The starting design is an antibody Fv with no settled position on its target, a helix-turn-helix domain-containing protein from Actinomycetes. All structures and binding effects described here are computed, and none is measured.

The target sequence is: MTDTAITPRWHTPKEVATLLHYGMSKTKTLIATGRIRSIKDGKYRRILPEWVDEYVQRCAEEAYR

The starting design is: VH: QVQLVQSGAEVKKPGASVKVSCKASGYTFTKGFLNWVRQATGQGLEWMGGMNPKSGKTGYAQKFQGRVTMTTNTAISTAYMELSSLRSEDTAVYYCVRTSYKISPFGLLIRFDPWGQGTLVTVSS VL: QSVLTQPPSASGTPGQRVTISCSGSSSIGGDYFVSWYQQLPGTAPKLLIYSDDVRASGVPDRFSGSKSGTSASLAIGGLQSEDEADYYCAAVHVPNLREQVFGGGTRLTVL

Backbone model:
């Protein structure tokens, strides 16, 4: 039986750092400057998986100057 | 299926240029990077440069800056690598390679496949 | 401009487990993702492992990858004669998805 576990829709900044192999300081800076899109939920930042993908896509588009 | 098919072997004299083609099929050409990697006989793999077909932008390894030009013709899903001022040490097999990426529940997945079959360029007098 | 160091050679007998190391002169455990390739004589490299530890489709599970700090390892369990090949590690980082830095390669001999 396939476990239909509910995967959290939102990522935390720590999870984003893990996904990208980034440090927390770099990740928080990218979120704070809007390079990685986020929303505030109280004092917490939430990031959709799609917004991490959008960041990687922009990195890809900018990789060659 | 995803494929990269390269142009045939070339024999060149020192000082000439070579242009190798790499035709992609089985995926949307602008959804991955194309890289060029070479290998001299009995030697290791050496990244030469790459490009983003979506933007047309390129990046070259310092060693090849000034001698290499990477271009595309997106209408026919084909990438080109041109290397000028050829020397005997440029004798090598030249590969094109696709880079693609995807975010999974378990992490970012970055793949370097497929490879083209390789194009032997021989530089001799 | 990272440099990846591999031992130039490795050997084992059929059935053994061998490991091939790959180390960077700077941290490859930071922003970098590691890949491993097998190259048989006269052929293009074949992707074995990508994103540090994910096996490519069709690669036997006796091949595995790992990364820790500034180093990565390819392990080959149940060594077979067809595993005799050259093995390369490579690394790329996310903000600069163009540059793939290769190790010098390891020639594996199956005795």
């Amino acid at each position: 039986m396939t476990d239909t576990a509910i995967t959290p829709r939102w990522h935390t900044p720590k999870e984003v750092a893990t996904l990208l192999h980034y440090g927390m300081s770099k990740t928080k800076t990218l979120i704070a400057t809007g390079r990685i899109r986020s929303i505030k939920d109280g004092k917490y930042r939430r990031i959709l998986p799609e917004w991490v993908d959008e960041y990687v896509q922009r990195c890809a588009e900018e990789a060659y100057r | 299926q995803v494929q990269l098919v390269q142009s045939g072997a070339e024999v060149k004299k020192p000082g000439a240029s070579v242009k190798v083609s790499c035709k992609a099929s089985g995926y949307t050409f602008t959804k991955g990077f194309l890289n060029w990697v070479r290998q001299a006989t009995g030697q290791g793999l050496e990244w030469m440069g790459g490009m983003n077909p979506k933007s047309g932008k390129t990046g070259y390894a310092q060693k090849f800056q000034g001698r290499v030009t990477m271009t595309t013709n997106t209408a026919i899903s084909t990438a080109y690598m041109e290397l000028s001022s050829l020397r005997s040490e440029d004798t090598a097999v030249y590969y094109c390679v696709r880079t693609s990426y995807k975010i999974s529940p378990f992490g970012l997945l970055i793949r370097f496949d497929p490879w083209g079959q390789g194009t032997l360029v021989t530089v001799s007098s | 401009q990272s440099v990846l160091t591999q031992p130039p050679s490795a050997s084992g007998t059929p059935g053994q487990r061998v490991t091939i190391s790959c180390s960077g002169s700077s941290s490859i455990g930071g922003d970098y993702f590691v890949s491993w390739y097998q190259q048989l004589p006269g052929t293009a490299p074949k992707l074995l492992i990508y994103s540090d530890d994910v096996r490519a489709s069709g690669v036997p599970d006796r091949f595995s990858g790992s990364k820790s700090g500034t180093s990565a390892s390819l392990a080959i369990g149940g060594l077979q004669s067809e595993d005799e090949a050259d093995y390369y590690c490579a690394a790329v980082h996310v903000p600069n998805l163009r540059e793939q830095v290769f190790g010098g390669g390891t020639r594996l001999t199956v005795l």

Binder residues carry H: for the heavy chain or L: for the light chain, and residues without a prefix belong to the target. Numbering runs sequentially along each chain and follows no antibody scheme. Each mutant is made from, and compared with, the best design so far, called the parent sequence.

The first mutant changes K to W at position H:57 and G to W at position H:59, both in CDR-H2, and is predicted to bind worse. Even with these large aromatic side chains the binder has no reliable placement, so contacts cannot explain the result.

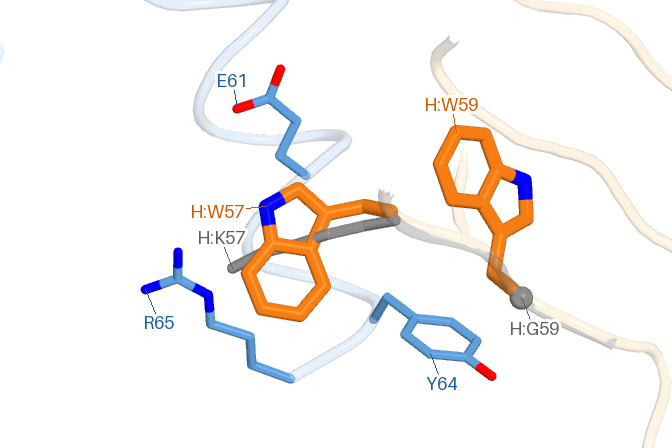
K to W at H:57 and G to W at H:59, with the old binder laid onto the new pose, old side chains gray, new ones orange, and target residues E61, Y64 and R65 blue. The close-ups each come from a single predicted structure, whose polar contacts are dashed; the text follows the consensus of the predictions, so the two can differ.

With F to Y at position H:33 (CDR-H1) and I to V at position H:103 (CDR-H3), the design is predicted to bind better. A defined pose emerges: H:Y33 rests against A60 and Y64, and H:V103 against the helical residues V52 and D53. The added hydroxyl, the shorter aliphatic side chain or both may help the binder settle. This mutant becomes the parent sequence.

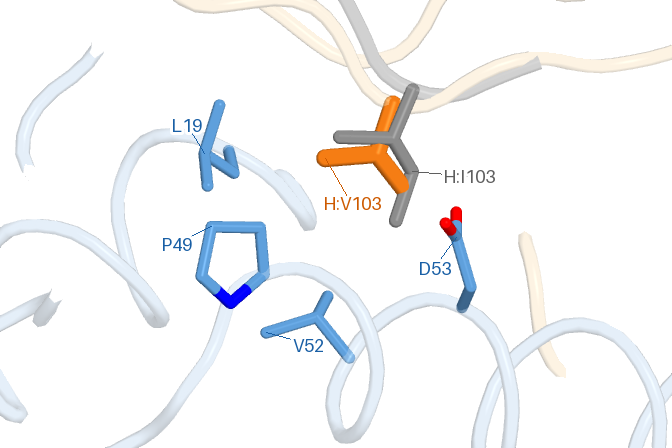
I to V at H:103, with target residues L19, P49, V52 and D53.

Combining Y to A at position H:101, F to T at position L:33 and R to Y at position L:98 makes predicted binding far worse. In the parent sequence, H:Y101 covers V56, Q57 and A60, L:F33 meets L20 and H21, and L:R98 hydrogen bonds to the A63 backbone. The mutant has no dependable pose, plausibly because alanine and threonine cannot replace the aromatic surfaces.

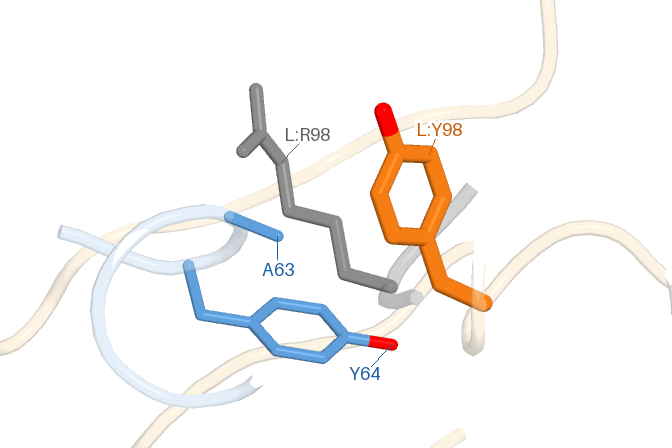
R to Y at L:98, with target residues A63 and Y64.

A CDR-H2 mutant, N to I at position H:52 with K to Y at position H:57, is predicted to bind worse. Both original side chains lie against Y64. More hydrophobic replacements might seem suited to that ring, yet the placement becomes uncertain, and neither is kept.

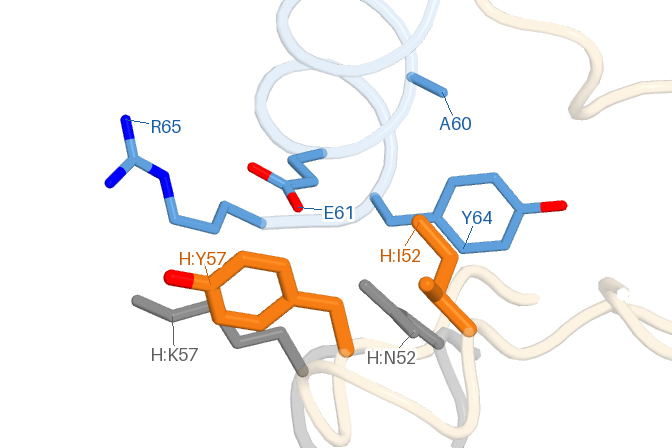
N to I at H:52 and K to Y at H:57, with target residues A60, E61, Y64 and R65.

Changing P to F at position H:105 (CDR-H3) and R to L at position L:98 (CDR-L3) gives better predicted binding. Where proline meets T7, phenylalanine reaches R9, H11 and P49, whose side chains offer surfaces for an aromatic ring. Leucine gives up the hydrogen bond to A63 but lies against A60 and Y64, and H:V103 gains contact with V56. Broader nonpolar contact may explain the gain, and both substitutions are carried forward.

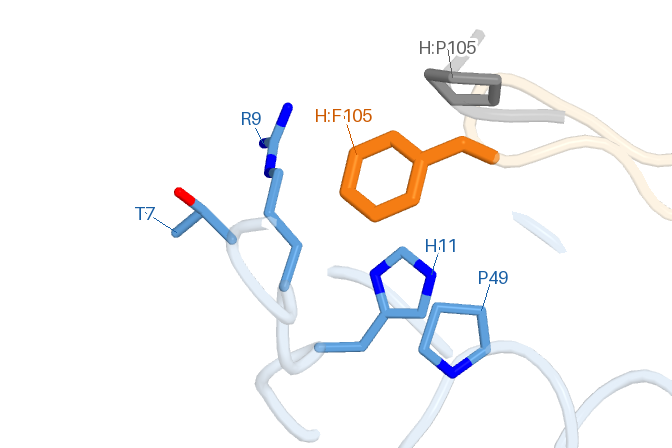
P to F at H:105, with target residues T7, R9, H11 and P49.

The next mutant, G to D at position L:30 with L to N at position L:98, is predicted to bind worse. Position L:30, in CDR-L1, only grazes H21 either way. Asparagine stays against Y64 and hydrogen bonds to it, but loses leucine's contact with A60. The cost could lie in that exchange or in replacing a flexible glycine with a charged residue.

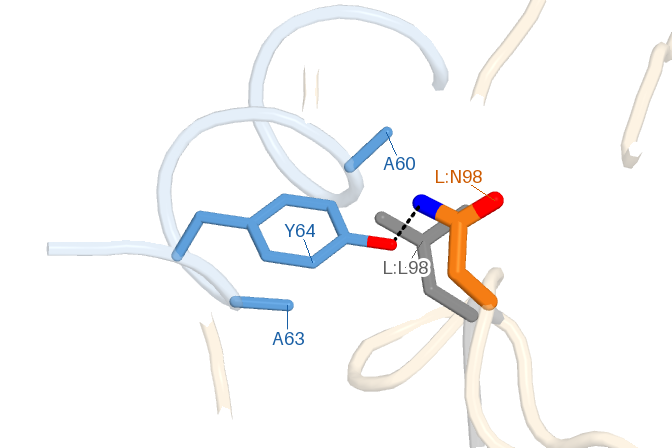
L to N at L:98, with target residues A60, A63 and Y64.

In CDR-L3, V to I at position L:94 together with L to R at position L:98 worsens predicted binding. L:V94 ordinarily sits against Y22 and C59, and L:L98 against A60 and Y64, but the mutant cannot be placed reliably. Isoleucine may crowd its site, although its effect cannot be separated from the return of arginine.

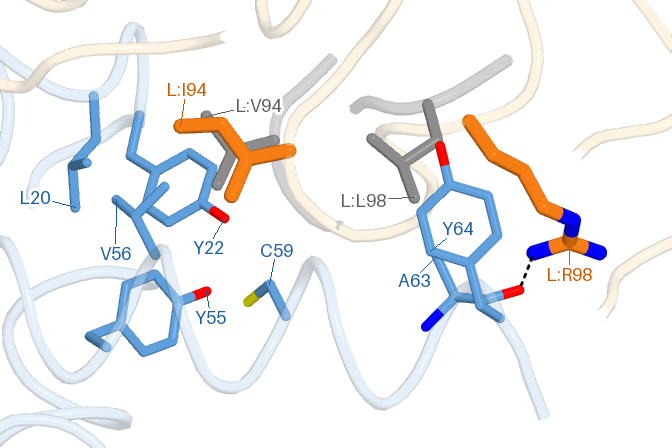
V to I at L:94 and L to R at L:98, with target residues L20, Y22, Y55, V56, C59, A63 and Y64.

When L to M at position H:34 accompanies F to P at position H:105, the mutant is predicted to bind worse. H:34 loses only a marginal contact with Y64. At H:105, the ring's fit against R9, H11 and P49 dwindles to a light touch on H11, which seems the likelier cause.

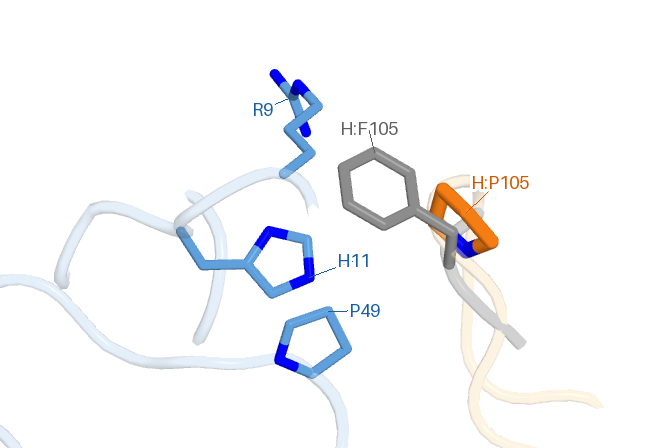
F to P at H:105, with target residues R9, H11 and P49.

A single substitution in CDR-H3, G to Q at position H:107, yields a design predicted to bind better. Glutamine, like glycine, merely brushes L19, so its own contacts do not explain the gain. Elsewhere, H:L108 comes to rest on V56 and L:Y32 forms a backbone hydrogen bond to H21, suggesting that replacing glycine steadies or reshapes the loop. H:Q107 joins the parent sequence.

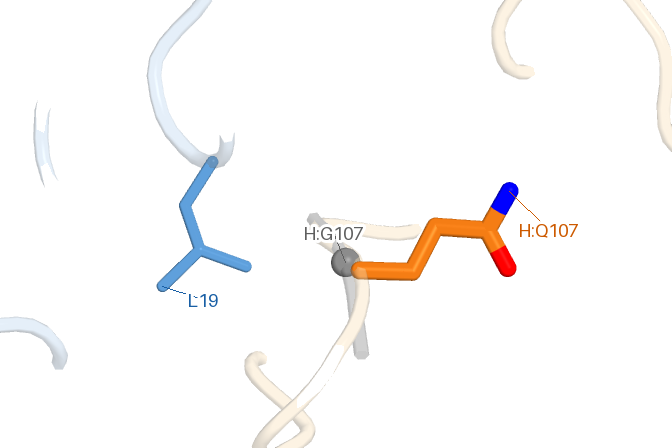
G to Q at H:107, with target residue L19.

The mutant with Y to K at position H:101 and L to I at position L:97 is predicted to bind far worse. Lysine forms a salt bridge with D53 and still meets V56, but no longer covers A60, while L:97 touches A60 as before. The hydrogen bonds from L:Y32 and L:K67 to H21 also disappear. The new charge pair apparently cannot make up for these losses and for the missing ring on the helix.

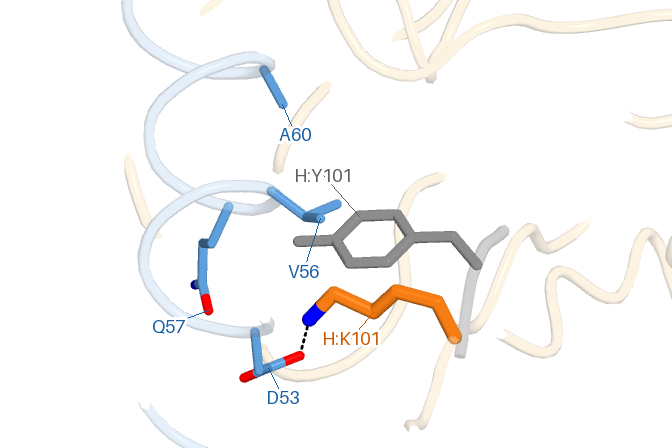
Y to K at H:101, with target residues D53, V56, Q57 and A60.

Pairing F to P at position H:105 with Q to L at position L:100 leads to worse predicted binding. Neither residue at L:100 engages the target consistently. Proline only skims H11 and L19 in place of the ring's contacts with R9, H11 and P49, and the bonds from L:Y32 and L:K67 to H21 are again lost. A second setback with proline points toward H:105, though neither mutant isolates it.

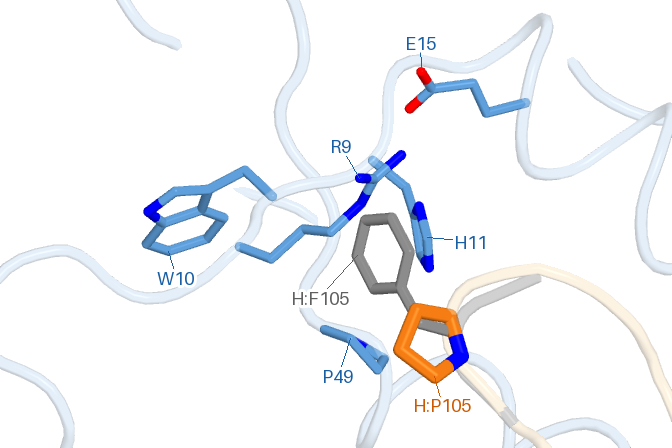
F to P at H:105, with target residues R9, W10, H11, E15 and P49.

With V to P at position H:103, G to P at position L:30 and L to G at position L:97, the design is predicted to bind far worse. In the parent sequence, H:V103 lies along V52, D53 and V56, and L:L97 against A60. The mutant has no defined pose. The prolines may distort their loops, while glycine removes a nonpolar side chain from the helix surface.

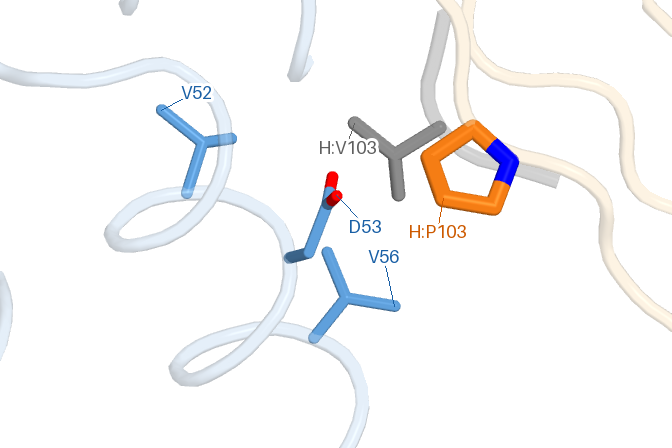
V to P at H:103, with target residues V52, D53 and V56.

Another mutant carries S to T at position H:104, D to S at position L:53 and L to N at position L:98, and is predicted to bind better. H:104 remains at the fringe of L19, and L:53 makes no lasting contact. Asparagine adds a hydrogen bond to Y64, and H:Y33 regains contact with that residue, although L:K67 loses its bond to H21. By now leucine at L:98 meets only Y64, so asparagine sacrifices no contact with A60. That, or the different accompanying substitutions, may explain the contrast with its earlier appearance. All three substitutions are retained.

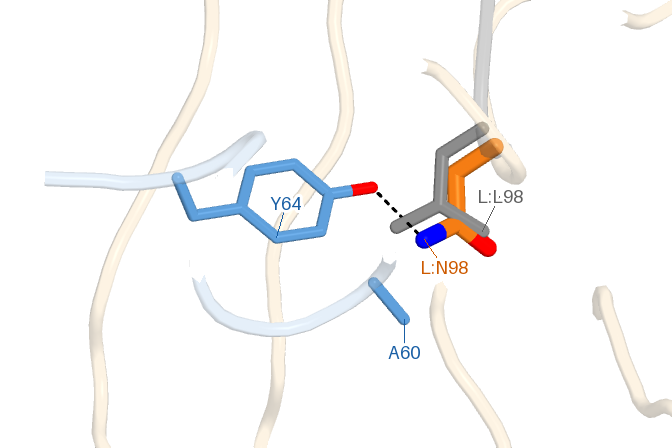
L to N at L:98, with target residues A60 and Y64.

Changing F to K at position H:105 and Y to F at position L:32 makes predicted binding worse. The H:105 ring, now against P8, H11 and P49, gives way to a lysine that hydrogen bonds to the P8 backbone and meets H11 but leaves P49. Since L:32 scarcely reaches H21 in either form, lost aromatic contact is the more probable reason.

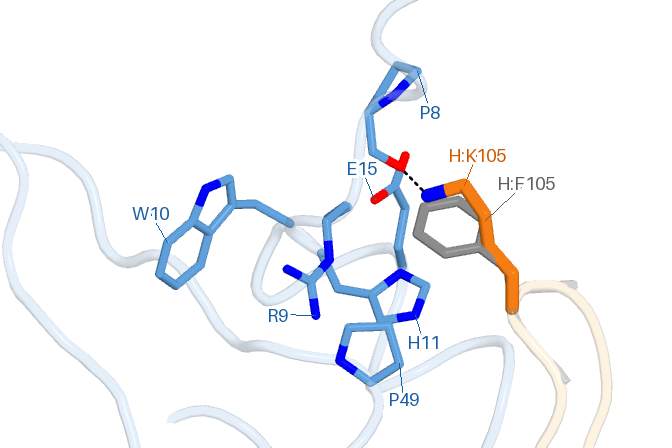
F to K at H:105, with target residues P8, R9, W10, H11, E15 and P49.

A mutant combining Y to F at position H:33, F to S at position H:105 and F to W at position L:33 is predicted to bind far worse. It removes a hydroxyl from the residue facing A60 and Y64, deletes the ring beside H11 and P49, and enlarges the ring against L20 and H21. The pose becomes uncertain, and any of these changes could contribute.

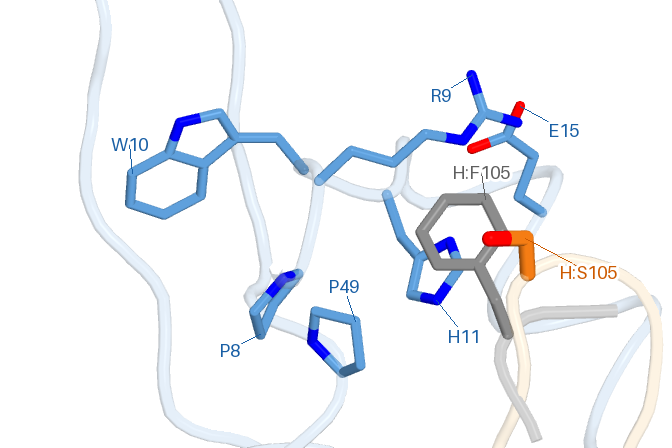
F to S at H:105, with target residues P8, R9, W10, H11, E15 and P49.

For T to I at position H:104 with D to Y at position L:52, predicted binding is far worse. H:T104 has little contact with L19, whereas L:D52, in CDR-L2, hydrogen bonds to H21. The mutant lacks a reliable placement, perhaps because a bulky tyrosine cannot reproduce the short carboxylate's interaction with histidine.

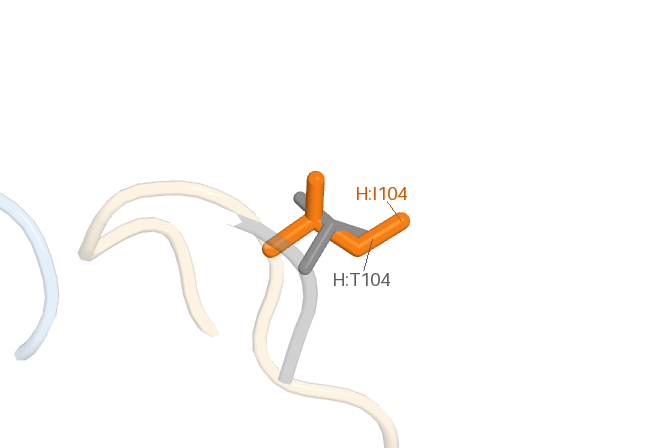
T to I at H:104, with the mutant laid onto the earlier design's pose and no target residue near enough to draw.

The mutant with T to M at position H:99 (CDR-H3) and Y to F at position L:32 (CDR-L1) is predicted to bind better. H:99 has no persistent target contact before or after, and L:32 still only grazes H21, while L:P95 shifts from Y22 to C59. These contacts offer no clear explanation, and the effect may be indirect. Both substitutions are kept.

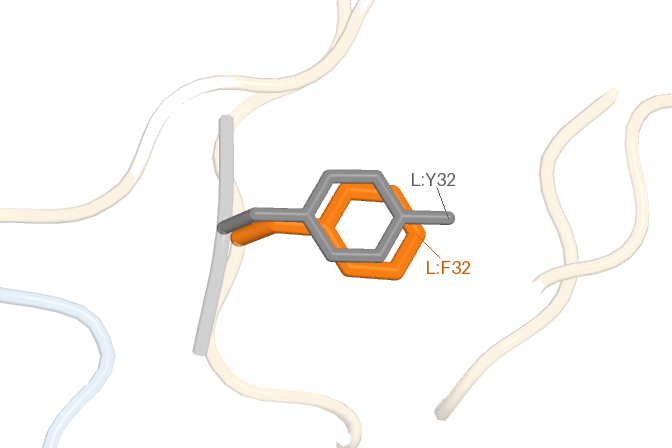
Y to F at L:32, with no target residue near enough to draw.

This mutant is the best design overall. It has a confidently modelled interface and is predicted to bind far better than the starting design, from which it differs by H:Y33, H:M99, H:V103, H:T104, H:F105, H:Q107, L:F32, L:S53 and L:N98.

Its sequence is: VH: QVQLVQSGAEVKKPGASVKVSCKASGYTFTKGYLNWVRQATGQGLEWMGGMNPKSGKTGYAQKFQGRVTMTTNTAISTAYMELSSLRSEDTAVYYCVRMSYKVTFFQLLIRFDPWGQGTLVTVSS VL: QSVLTQPPSASGTPGQRVTISCSGSSSIGGDFFVSWYQQLPGTAPKLLIYSDSVRASGVPDRFSGSKSGTSASLAIGGLQSEDEADYYCAAVHVPNLNEQVFGGGTRLTVL

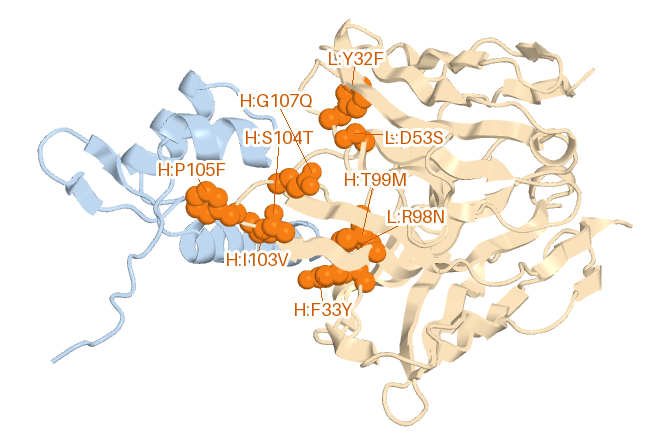
The whole final complex, with the target pale blue, the binder pale orange and the side chains that differ from the start as orange spheres.

The predictions favor a binder that covers the target's helical face at D53, V56, C59 and A60 with aromatic and aliphatic side chains: tyrosine at H:101, compact valine at H:103, leucines at H:108 and L:97, and proline at L:95. Beside this face, they favor phenylalanine at H:105 against R9, H11 and P49.

At the flanking loops, the preferred chemistry mixes close packing with hydrogen bonds. H:Y33, H:N52 and H:K57 surround Y64, L:N98 hydrogen bonds to it, and the H:T58 backbone pairs with that of R65. Around L20, H21 and Y22, the favored residues are an aromatic L:F33, a short hydrogen bond acceptor in L:D52, L:D31 against H21, and a small branched L:V94 with a backbone hydrogen bond to Y22. Positions with little direct contact can also matter, as glutamine in place of glycine at H:107 shows.

The predictions disfavor trading the rings at H:101 and H:105 for small residues or for lysine, even when a salt bridge or hydrogen bond results. Designs with bulky hydrophobic substitutions in CDR-H2, proline at H:103 or tyrosine at L:52 are also predicted to bind worse. Because nearly every mutant combines substitutions, these preferences are inferences, best supported where the pattern recurs, as at H:101 and H:105.